Computed mutations in a minibinder against an FHA domain-containing protein

The target is an FHA domain-containing protein from a Verrucomicrobiota bacterium: MSAPVGTATTVVPPEFSQLVSGSDCIVRAVVKNVTSVKKSRAPGRSAKIFTEVELQVIEVIAGTAPASLTLEMLGGRIGDQELTVEGAPQFHVGDEDILFVRGNGRNISPLYGMMHGRYRVLKDAAGRRYVARSDGEPLRTTAQISTPMGESTGDTRSAQATSVALTPEDFIAQIKAAPRSATPAPRAN

The starting design, a 94-residue minibinder, was the first parent sequence, meaning the best version so far: MEERVPVTLEFDDEEQEWYVEILGNGEIVITDPDGDEFYISVEPAPPGSPTEIRIKLNPDKSIVIVINYTKNGPTVYLSADGDDSYEFDELFRQ

The two are predicted to dock like this:
């Protein structure tokens, strides 16, 4: 009945300005395929299990991205082999997301702040499109981004909760208005 | 000068040598026994608000990466989940 004791990953949520300025690119996209693969990222290394999320990029909000973008996330399942990064966002074919991408192909997560770099575009019962956090909580303001993400429990699907959420267009407008250089902040390597 | 710090992870059936390194930009690199590097990009946070990443490598082995920010910069703990692990107060001193 009860799950094992282990707790989910806890990542300190970034400020909205950090999320925008720290990302390599920011895209609105639709998930076209989700596949587990076993591969090594460097010659001579053992293979690891990755989840490849194939995206059709609908809009490049910031930075550059190809029309077909594949995210590479550590973890996945192949037969009886499984590697799990707990708390990693789950993607399904048909999902529409606004994604803050950083370090794709290199980092354990291709999303800035892991779950905090993924925003879902959902529809309420009336067909109104709204933005939600990765756990489904409607995003009311960009200030909410830096608050801890709650568990996926509670009444996040109510008409009251969704009616005050940002629309994708408003969220994207705020992303485009936020300060961002053409070049991401330098990293010491 | 950056130095990677060896960490011996004790699992039920074996010990493995891993490495942890904190780069100048705050980025963290975890290196497994095969030499594969896993990069973690996290933002600095106030003390007392750790980032904790749990990775289940297979059904029998998990690791936990804890990143805690102090006045003197981040500290990183790497441990084997479900086993007694070595505690390191500071991974990147000297």
């Amino acid at each position: 009945m009860s799950a094992p004791v282990g707790t989910a990953t806890t990542v300190v949520p970034p400020e909205f300005s950090q999320l925008v300025s720290g990302s390599d690119c920011i895209v609105r996209a639709v998930v076209k395929n989700v596949t587990s693969v076993k591969k090594s990222r460097a010659p001579g290394r053992s293979a690891k299990i990755f989840t490849e999320v194939e995206l059709q990029v609908i809009e490049v909000i910031a930075g550059t991205a190809p029309a077909s973008l594949t995210l590479e996330m550590l973890g996945g399942r192949i037969g009886d082999q499984e590697l799990t990064v707990e708390g990693a966002p789950q993607f399904h074919v048909g999902d529409e997301d606004i994604l803050f991408v950083r370090g794709n192909g290199r980092n354990i997560s291709p999303l800035y702040g892991m779950m905090h770099g993924r925003y879902r575009v959902l529809k309420d019962a009336a067909g109104r499109r709204y933005v939600a956090r990765s756990d489904g909580e409607p995003l009311r303001t960009t200030a909410q981004i830096s608050t801890p993400m709650g568990e996926s429990t509670g009444d996040t699907r109510s008409a009251q909760a969704t009616s005050v959420a940002l629309t994708p267009e408003d969220f994207i407008a705020q992303i485009k208005a936020a300060p961002r250089s053409a070049t991401p902040a330098p990293r010491a390597n | 000068m950056e130095e990677r710090v060896p960490v011996t992870l004790e699992f039920d059936d074996e010990e493995q040598e891993w490495y942890v390194e904190i780069l100048g930009n705050g980025e963290i690199v975890i290196t497994d026994p095969d030499g594969d590097e896993f990069y973690i990009s996290v933002e600095p946070a106030p003390p007392g608000s750790p980032t904790e990443i749990r990775i289940k490598l297979n059904p029998d082995k998990s690791i936990v990466i804890v990143i805690n920010y102090t006045k003197n910069g981040p500290t990183v703990y790497l441990s084997a989940d479900g086993d007694d692990s070595y505690e390191f107060d500071e991974l990147f001193r000297q």

Every structure and every binding effect described here was computed, and none was measured.

The first round tested E27D + D36E + K56R, and it scored level with the parent sequence, which was kept. Glu27, on strand 3 of the binder, had formed a salt bridge with the target's Arg106; Asp27 bridged both Arg102 and Arg106. On strand 4, Glu36 kept the bridge to the target's Lys48 but lost the one to Arg45. Arg56, on strand 5, kept its backbone pairing with the target's Thr84 and added a salt bridge to Glu86. The pose shifted, and binder Asp32 lost its bridge to Lys48. The charge pairs gained and lost may have roughly cancelled.

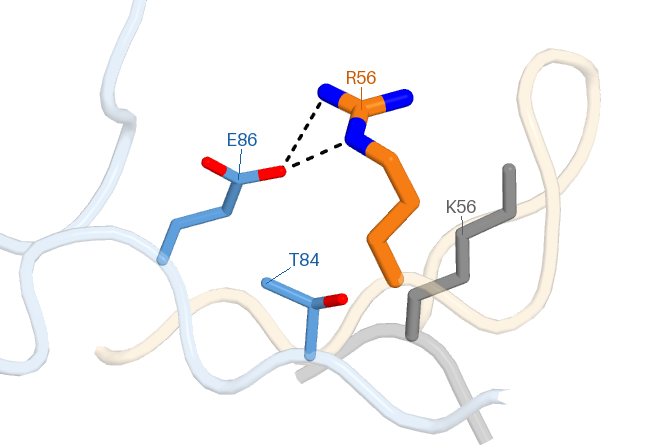
K56R in close-up, with the old side chain gray, the new one orange, and target residues Thr84 and Glu86 blue. Here and below, any dashes link polar atoms that lie close in one sampled model; only those that persist from model to model count as bonds in the text.

N25T + I55L came next and scored below the parent sequence, so neither mutation was carried forward. Asn25, in a binder loop, had only grazed the target's Arg187, and Thr25 made no steady contact. Leu55, on strand 5, still packed against the target's Val85, as Ile55 had. Leucine and isoleucine are equally greasy and similar in size, and the contacts do not explain the drop.

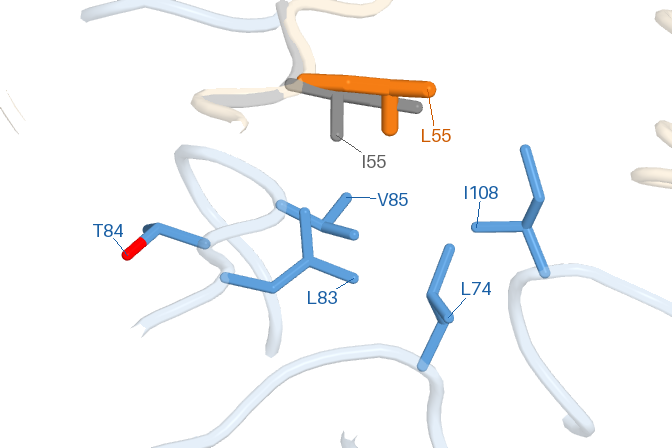
I55L in close-up, with target residues Leu74, Leu83, Thr84, Val85 and Ile108.

The third round combined L23E + E52Y + K56E. Predicted binding was far weaker, and the parent sequence stayed. The model found no placement of this variant that it could trust, so there are no new contacts to read. In the parent, Leu23 had no steady contact, while Glu52 and Lys56 on strand 5 paired through their backbones with the target's Thr10 and Thr84. One possible factor is that Glu56 put a negative charge near the target's Glu86, which Arg56 had been able to reach.

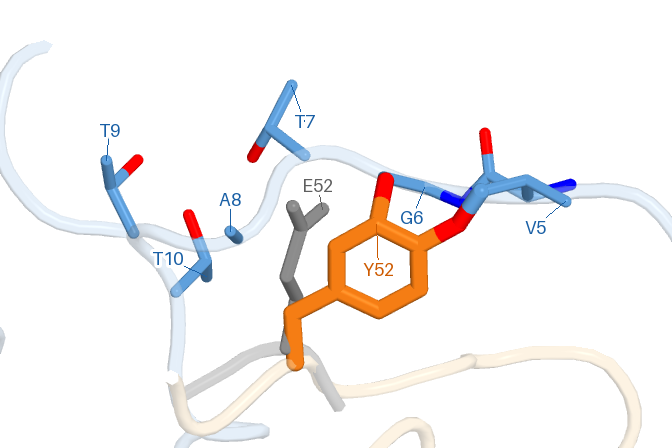
E52Y in close-up, with target residues Val5, Gly6, Thr7, Ala8, Thr9 and Thr10.

Y39I + I53T outperformed the parent sequence in silico, and both mutations were carried forward. Ile39, on strand 4, kept all that Tyr39 had: packing against the target's Arg106 and Asn107, and backbone pairing with Ile108. On strand 5, Ile53 had packed on the target's Thr9 and Met114, whereas Thr53 made only faint contact with Val85 and Ile108. The contacts do not account for the gain, though they suggest that an aromatic ring was not needed at position 39.

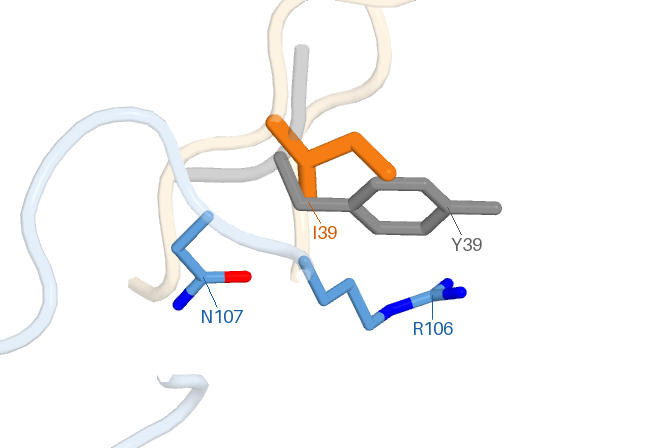
Y39I in close-up, with target residues Arg106 and Asn107.

Against this new parent, F38L + E43K scored far below, and neither was kept. The variant had no reliable predicted pose. Phe38, on strand 4, had packed on the target's Lys48, Leu74 and Ile108. Glu43, in the following loop, had bridged the target's Arg102 and packed on Tyr112. Lys43 would set a positive charge against that arginine, so repulsion is a plausible contributor, but this round could not separate the two mutations.

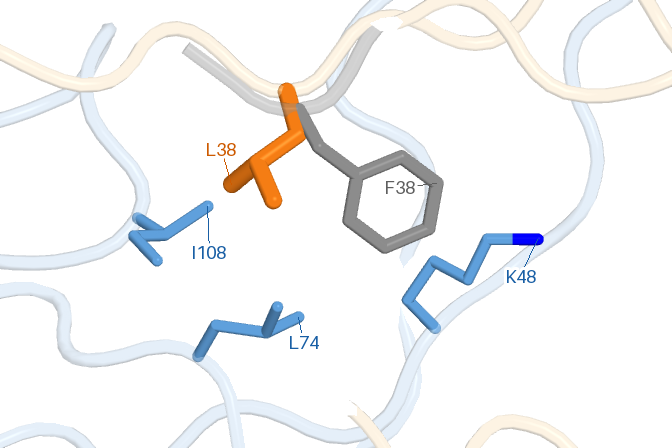
F38L in close-up, the variant laid onto the earlier design's pose, with target residues Lys48, Leu74 and Ile108.

K56R + S62T left the prediction essentially unchanged, and the parent sequence stayed. Arg56 kept the backbone pairing with the target's Thr84. Position 62, on strand 6, touched nothing steadily before or after. Both swaps were conservative: lysine and arginine are both positively charged, and serine and threonine are both small and polar.

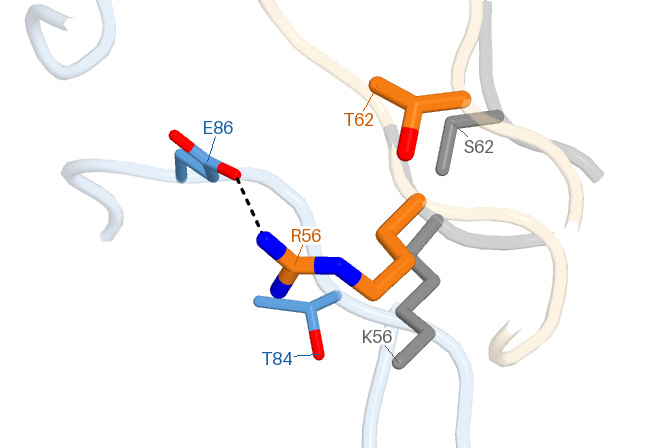
K56R and S62T in close-up, with target residues Thr84 and Glu86.

With A45I + R54L, predicted binding was far weaker, and the parent sequence was retained. Ile45, in a loop, packed on the target's Val12 just as Ala45 had. Leu54, on strand 5, kept the backbone pairing and packing with the target's Glu86 and even gained a backbone hydrogen bond to Thr9. The pose shifted, however, and binder Lys56 now packed on Thr84. What Leu54 could not offer was a positive charge beside Glu86, which may have contributed to the loss.

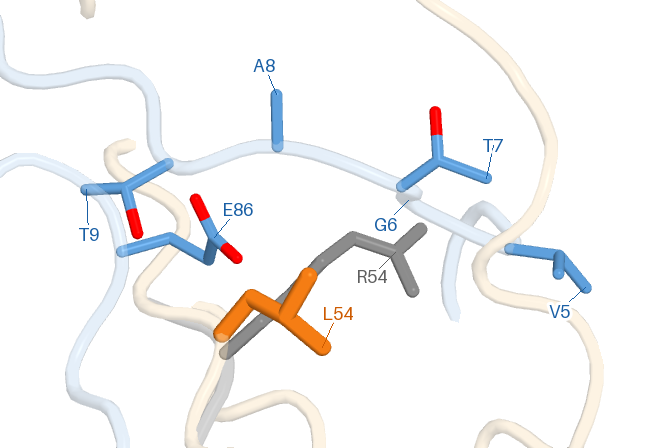
R54L in close-up, with target residues Val5, Gly6, Thr7, Ala8, Thr9 and Glu86.

The next pair, E27R + D36Q, greatly underperformed the parent sequence and was dropped. No pose could be relied on. Before the change, Glu27 had bridged the target's Arg106, and Asp36 had packed on and bridged both Arg45 and Lys48. Arg27 would face a positive charge with another, and Gln36 is neutral, so the likeliest reason is lost charge pairing on a basic stretch of the target.

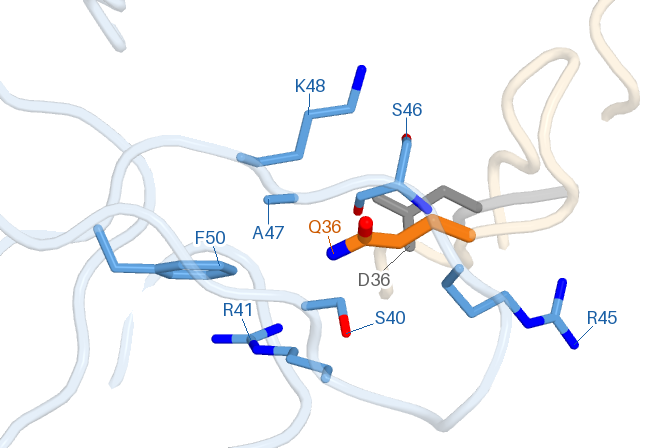
D36Q in close-up, with target residues Ser40, Arg41, Arg45, Ser46, Ala47, Lys48 and Phe50.

E37I + I55L also scored far below the parent sequence, which remained in place. Position 37, on strand 4, had no steady target contact with either residue, and Leu55 again packed on the target's Val85. The recorded difference lay elsewhere: binder Glu43 lost its salt bridge to the target's Arg102. That loss may have played a part, but the contacts do not show which mutation caused it.

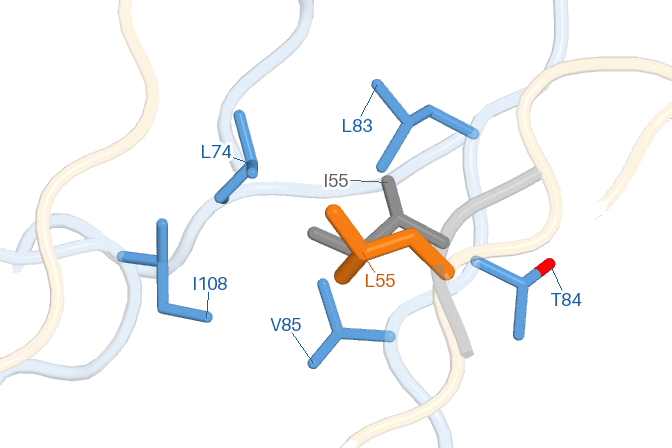
I55L in close-up, with target residues Leu74, Leu83, Thr84, Val85 and Ile108.

In the round that joined I39T + S41W, the score fell far below the parent sequence, and both were discarded. Thr39 kept the backbone pairing with the target's Ile108 but no longer packed on Arg106 and Asn107, as might be expected of a smaller side chain. Ser41, also on strand 4, had packed on the target's Arg102 and hydrogen-bonded to Asn107. Trp41 packed on Arg102 and Tyr112 without that hydrogen bond, and binder Glu43 lost its bridge to Arg102.

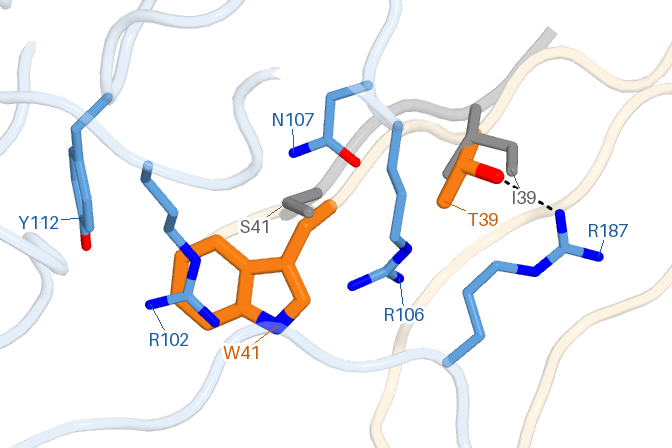
I39T and S41W in close-up, with target residues Arg102, Arg106, Asn107, Tyr112 and Arg187.

N25D + I39Y + R54I gave much weaker predicted binding, and the parent sequence was kept. Tyr39, the starting residue, made the same contacts as Ile39. Position 25 made only faint contact, with the target's Arg102 before and Arg187 after. Ile54 kept its backbone pairing with the target's Glu86, packed on Ala8 and Glu86, and gained a backbone hydrogen bond to Thr9. Binder Lys56 newly bridged Glu86, while Glu43 lost its bridge to Arg102. As with Leu54, the missing positive charge at position 54 is a possible factor.

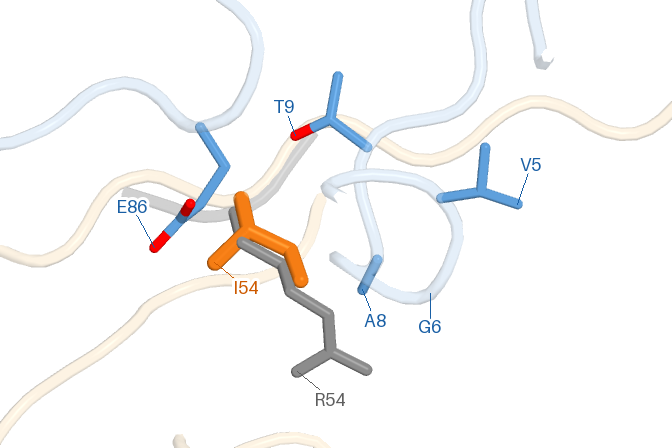
R54I in close-up, with target residues Val5, Gly6, Ala8, Thr9 and Glu86.

R54E + L57I fared no better than that: it scored far below the parent sequence and was not adopted. The predicted complex was too uncertain to read new contacts from. Arg54 had paired with and packed on the target's Glu86, and Leu57, further along strand 5, had only brushed Glu82 and Leu83. Glu54 would bring two negative charges together, so repulsion is a reasonable suspicion.

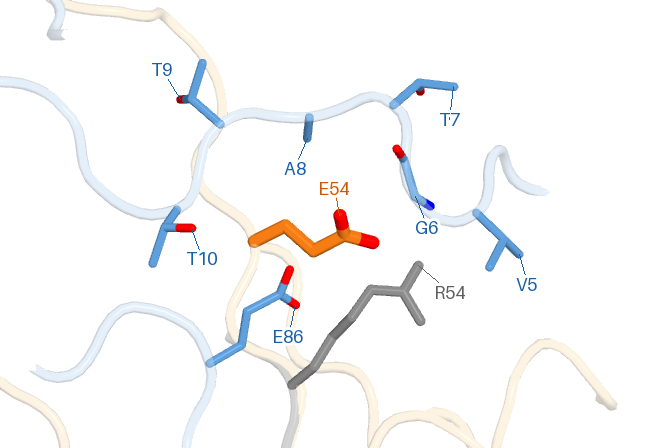
R54E in close-up, the variant laid onto the earlier design's pose, with target residues Val5, Gly6, Thr7, Ala8, Thr9, Thr10 and Glu86.

R54K + N58F was again far below the parent sequence in silico, and the parent survived. Lys54 stayed positively charged and preserved both the backbone pairing and the packing with the target's Glu86. Phe58, on strand 5, made only faint contact with the target's Glu82 and Leu83, where Asn58 had grazed Glu82 alone. Binder Lys56 gained packing on Thr84. These contacts do not explain so large a drop.

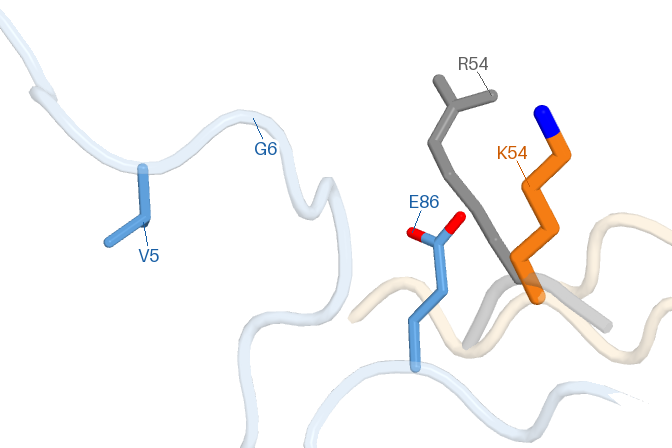
R54K in close-up, with target residues Val5, Gly6 and Glu86.

F38L + E52I + D60N scored above the parent sequence, and all three mutations were carried forward. Leu38 kept packing on the target's Lys48 and Ile108 but let go of Leu74. Glu52 had packed on the target's Ala8 and paired through its backbone with Thr9; Ile52 paired with Thr10 instead. Position 60, in a loop, touched nothing steadily. Elsewhere, Glu27 gained packing on Arg106 and Asp36 lost packing on Arg45. The contacts do not reveal the source of the gain. Since F38L was tolerated here, the earlier failure of F38L + E43K more likely lay with Lys43.

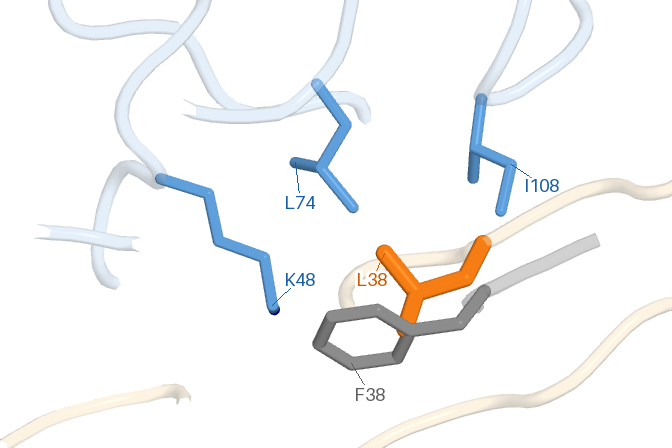
F38L in close-up, with target residues Lys48, Leu74 and Ile108.

Measured against this updated parent, T51D + K56R made no real difference to the prediction, and the parent was kept. Thr51, on strand 5, had packed on the target's Val11. Asp51 packed on Val11 and Val12, and its side chain hydrogen-bonded to the backbone of Val12. Arg56 kept its pairing with Thr84 and packed on it too. In exchange, binder Ile55 lost packing on Leu74 and Tyr69 lost packing on Val12, so gains and losses may have offset each other.

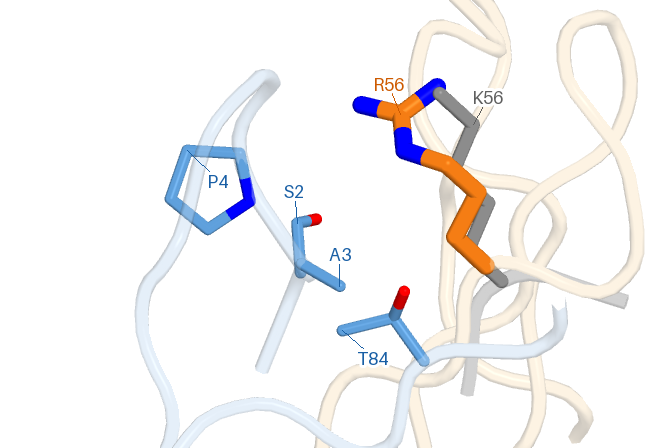
K56R in close-up, with target residues Ser2, Ala3, Pro4 and Thr84.

N25W + I52T + Y69V underperformed by a wide margin, and none of the three was kept. The model could not place the variant with confidence. Asn25 had no steady contact beforehand, Ile52 had paired through its backbone with the target's Thr10, and Tyr69, on strand 6, had packed on Val12. Valine is smaller than tyrosine and has no ring, so poorer cover of Val12 is one possible cause among three mutations.

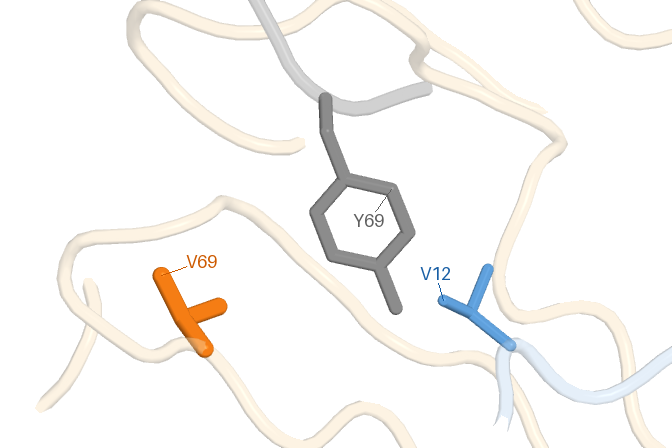
Y69V in close-up, the variant laid onto the earlier design's pose, with target residue Val12.

For L23Q + G35F + S41D, predicted binding was again far weaker, and the parent sequence stayed. This complex, too, lacked a trustworthy pose. Leu23 and Gly35 had made only faint contact, with the target's Arg106 and Ala42 respectively, and Ser41 had hydrogen-bonded to Asn107. Phe35 would put a large ring where glycine has no side chain, so crowding on strand 4 is possible, though the round did not isolate it.

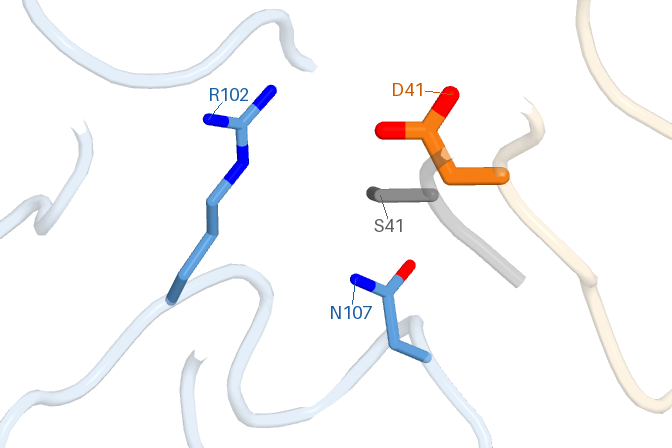
S41D in close-up, the variant laid onto the earlier design's pose, with target residues Arg102 and Asn107.

N25R + D32E + P44N scored about the same as the parent sequence, which was not replaced. Arg25 only grazed the target's Arg102. Glu32, on strand 3, kept the salt bridge to Lys48, as its unchanged negative charge would allow. Asn44, in a loop, kept the hydrogen bond that the backbone there makes to Gln18. The pose shifted slightly in its contacts: Asp36 packed on Arg45 and Leu57 on Leu83, while Glu27 stopped packing on Arg106.

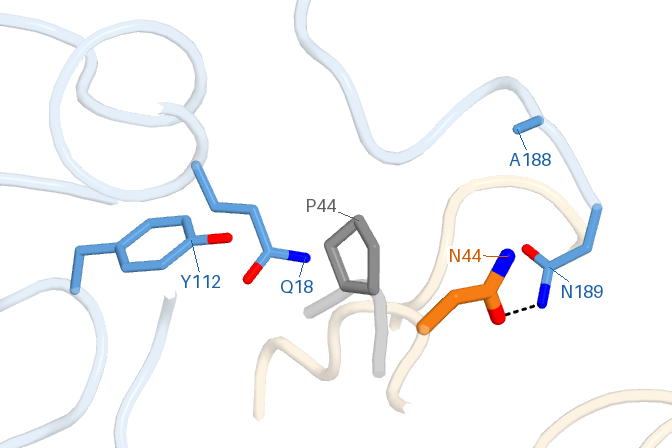
P44N in close-up, with target residues Gln18, Tyr112, Ala188 and Asn189.

The best design overall was therefore the starting design with F38L + Y39I + E52I + I53T + D60N, and its predicted binding was far stronger than that of the start: MEERVPVTLEFDDEEQEWYVEILGNGEIVITDPDGDELIISVEPAPPGSPTITRIKLNPNKSIVIVINYTKNGPTVYLSADGDDSYEFDELFRQ

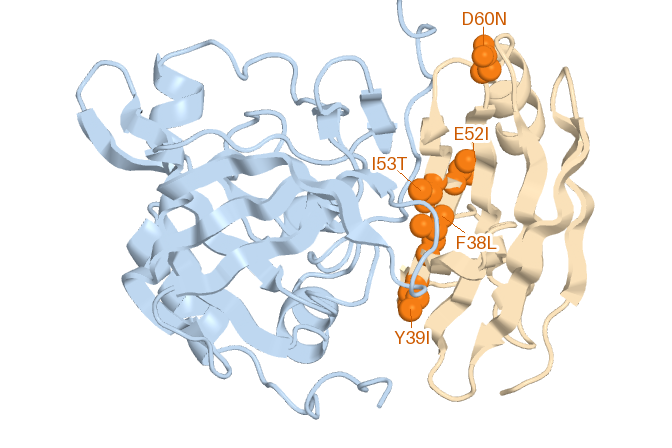
The whole final complex, with the target pale blue, the binder pale orange, and the side chains that differ from the start shown as orange spheres.

Taken together, the predictions favor a binder that meets this target's basic residues with acidic side chains. In the final model, Glu27 bridged Arg106, Asp32 and Asp36 bridged Lys48, and Glu43 bridged Arg102 and packed on Tyr112. Aspartate and glutamate were interchangeable at 32, and apparently at 27 and 36, within combinations that scored level. Positive charge at 27 or 43 is best avoided, although both reversals were tested alongside other mutations.

Position 54 called for arginine, which bridged the target's Glu86 in the final model. Leucine, isoleucine, glutamate and lysine all fared far worse there, always with a partner mutation, so positive charge alone may not be enough. Position 56 accepted lysine or arginine, while the one combination with glutamate failed.

Along the paired strands, greasy side chains of moderate size were favored: leucine at 38, against Lys48 and Ile108, and isoleucine at 39, 52 and 55. Leucine at 55 was in two losing pairs, and threonine at 39 or 52 was in losing combinations. Tyr69 covering Val12 and Ser41 bonding to Asn107 are also worth keeping, since their replacements appeared only in failures. Position 51 tolerated threonine or aspartate. Large aromatic residues at 25, 35, 41 and 58 are a poor bet, though no round tested one alone.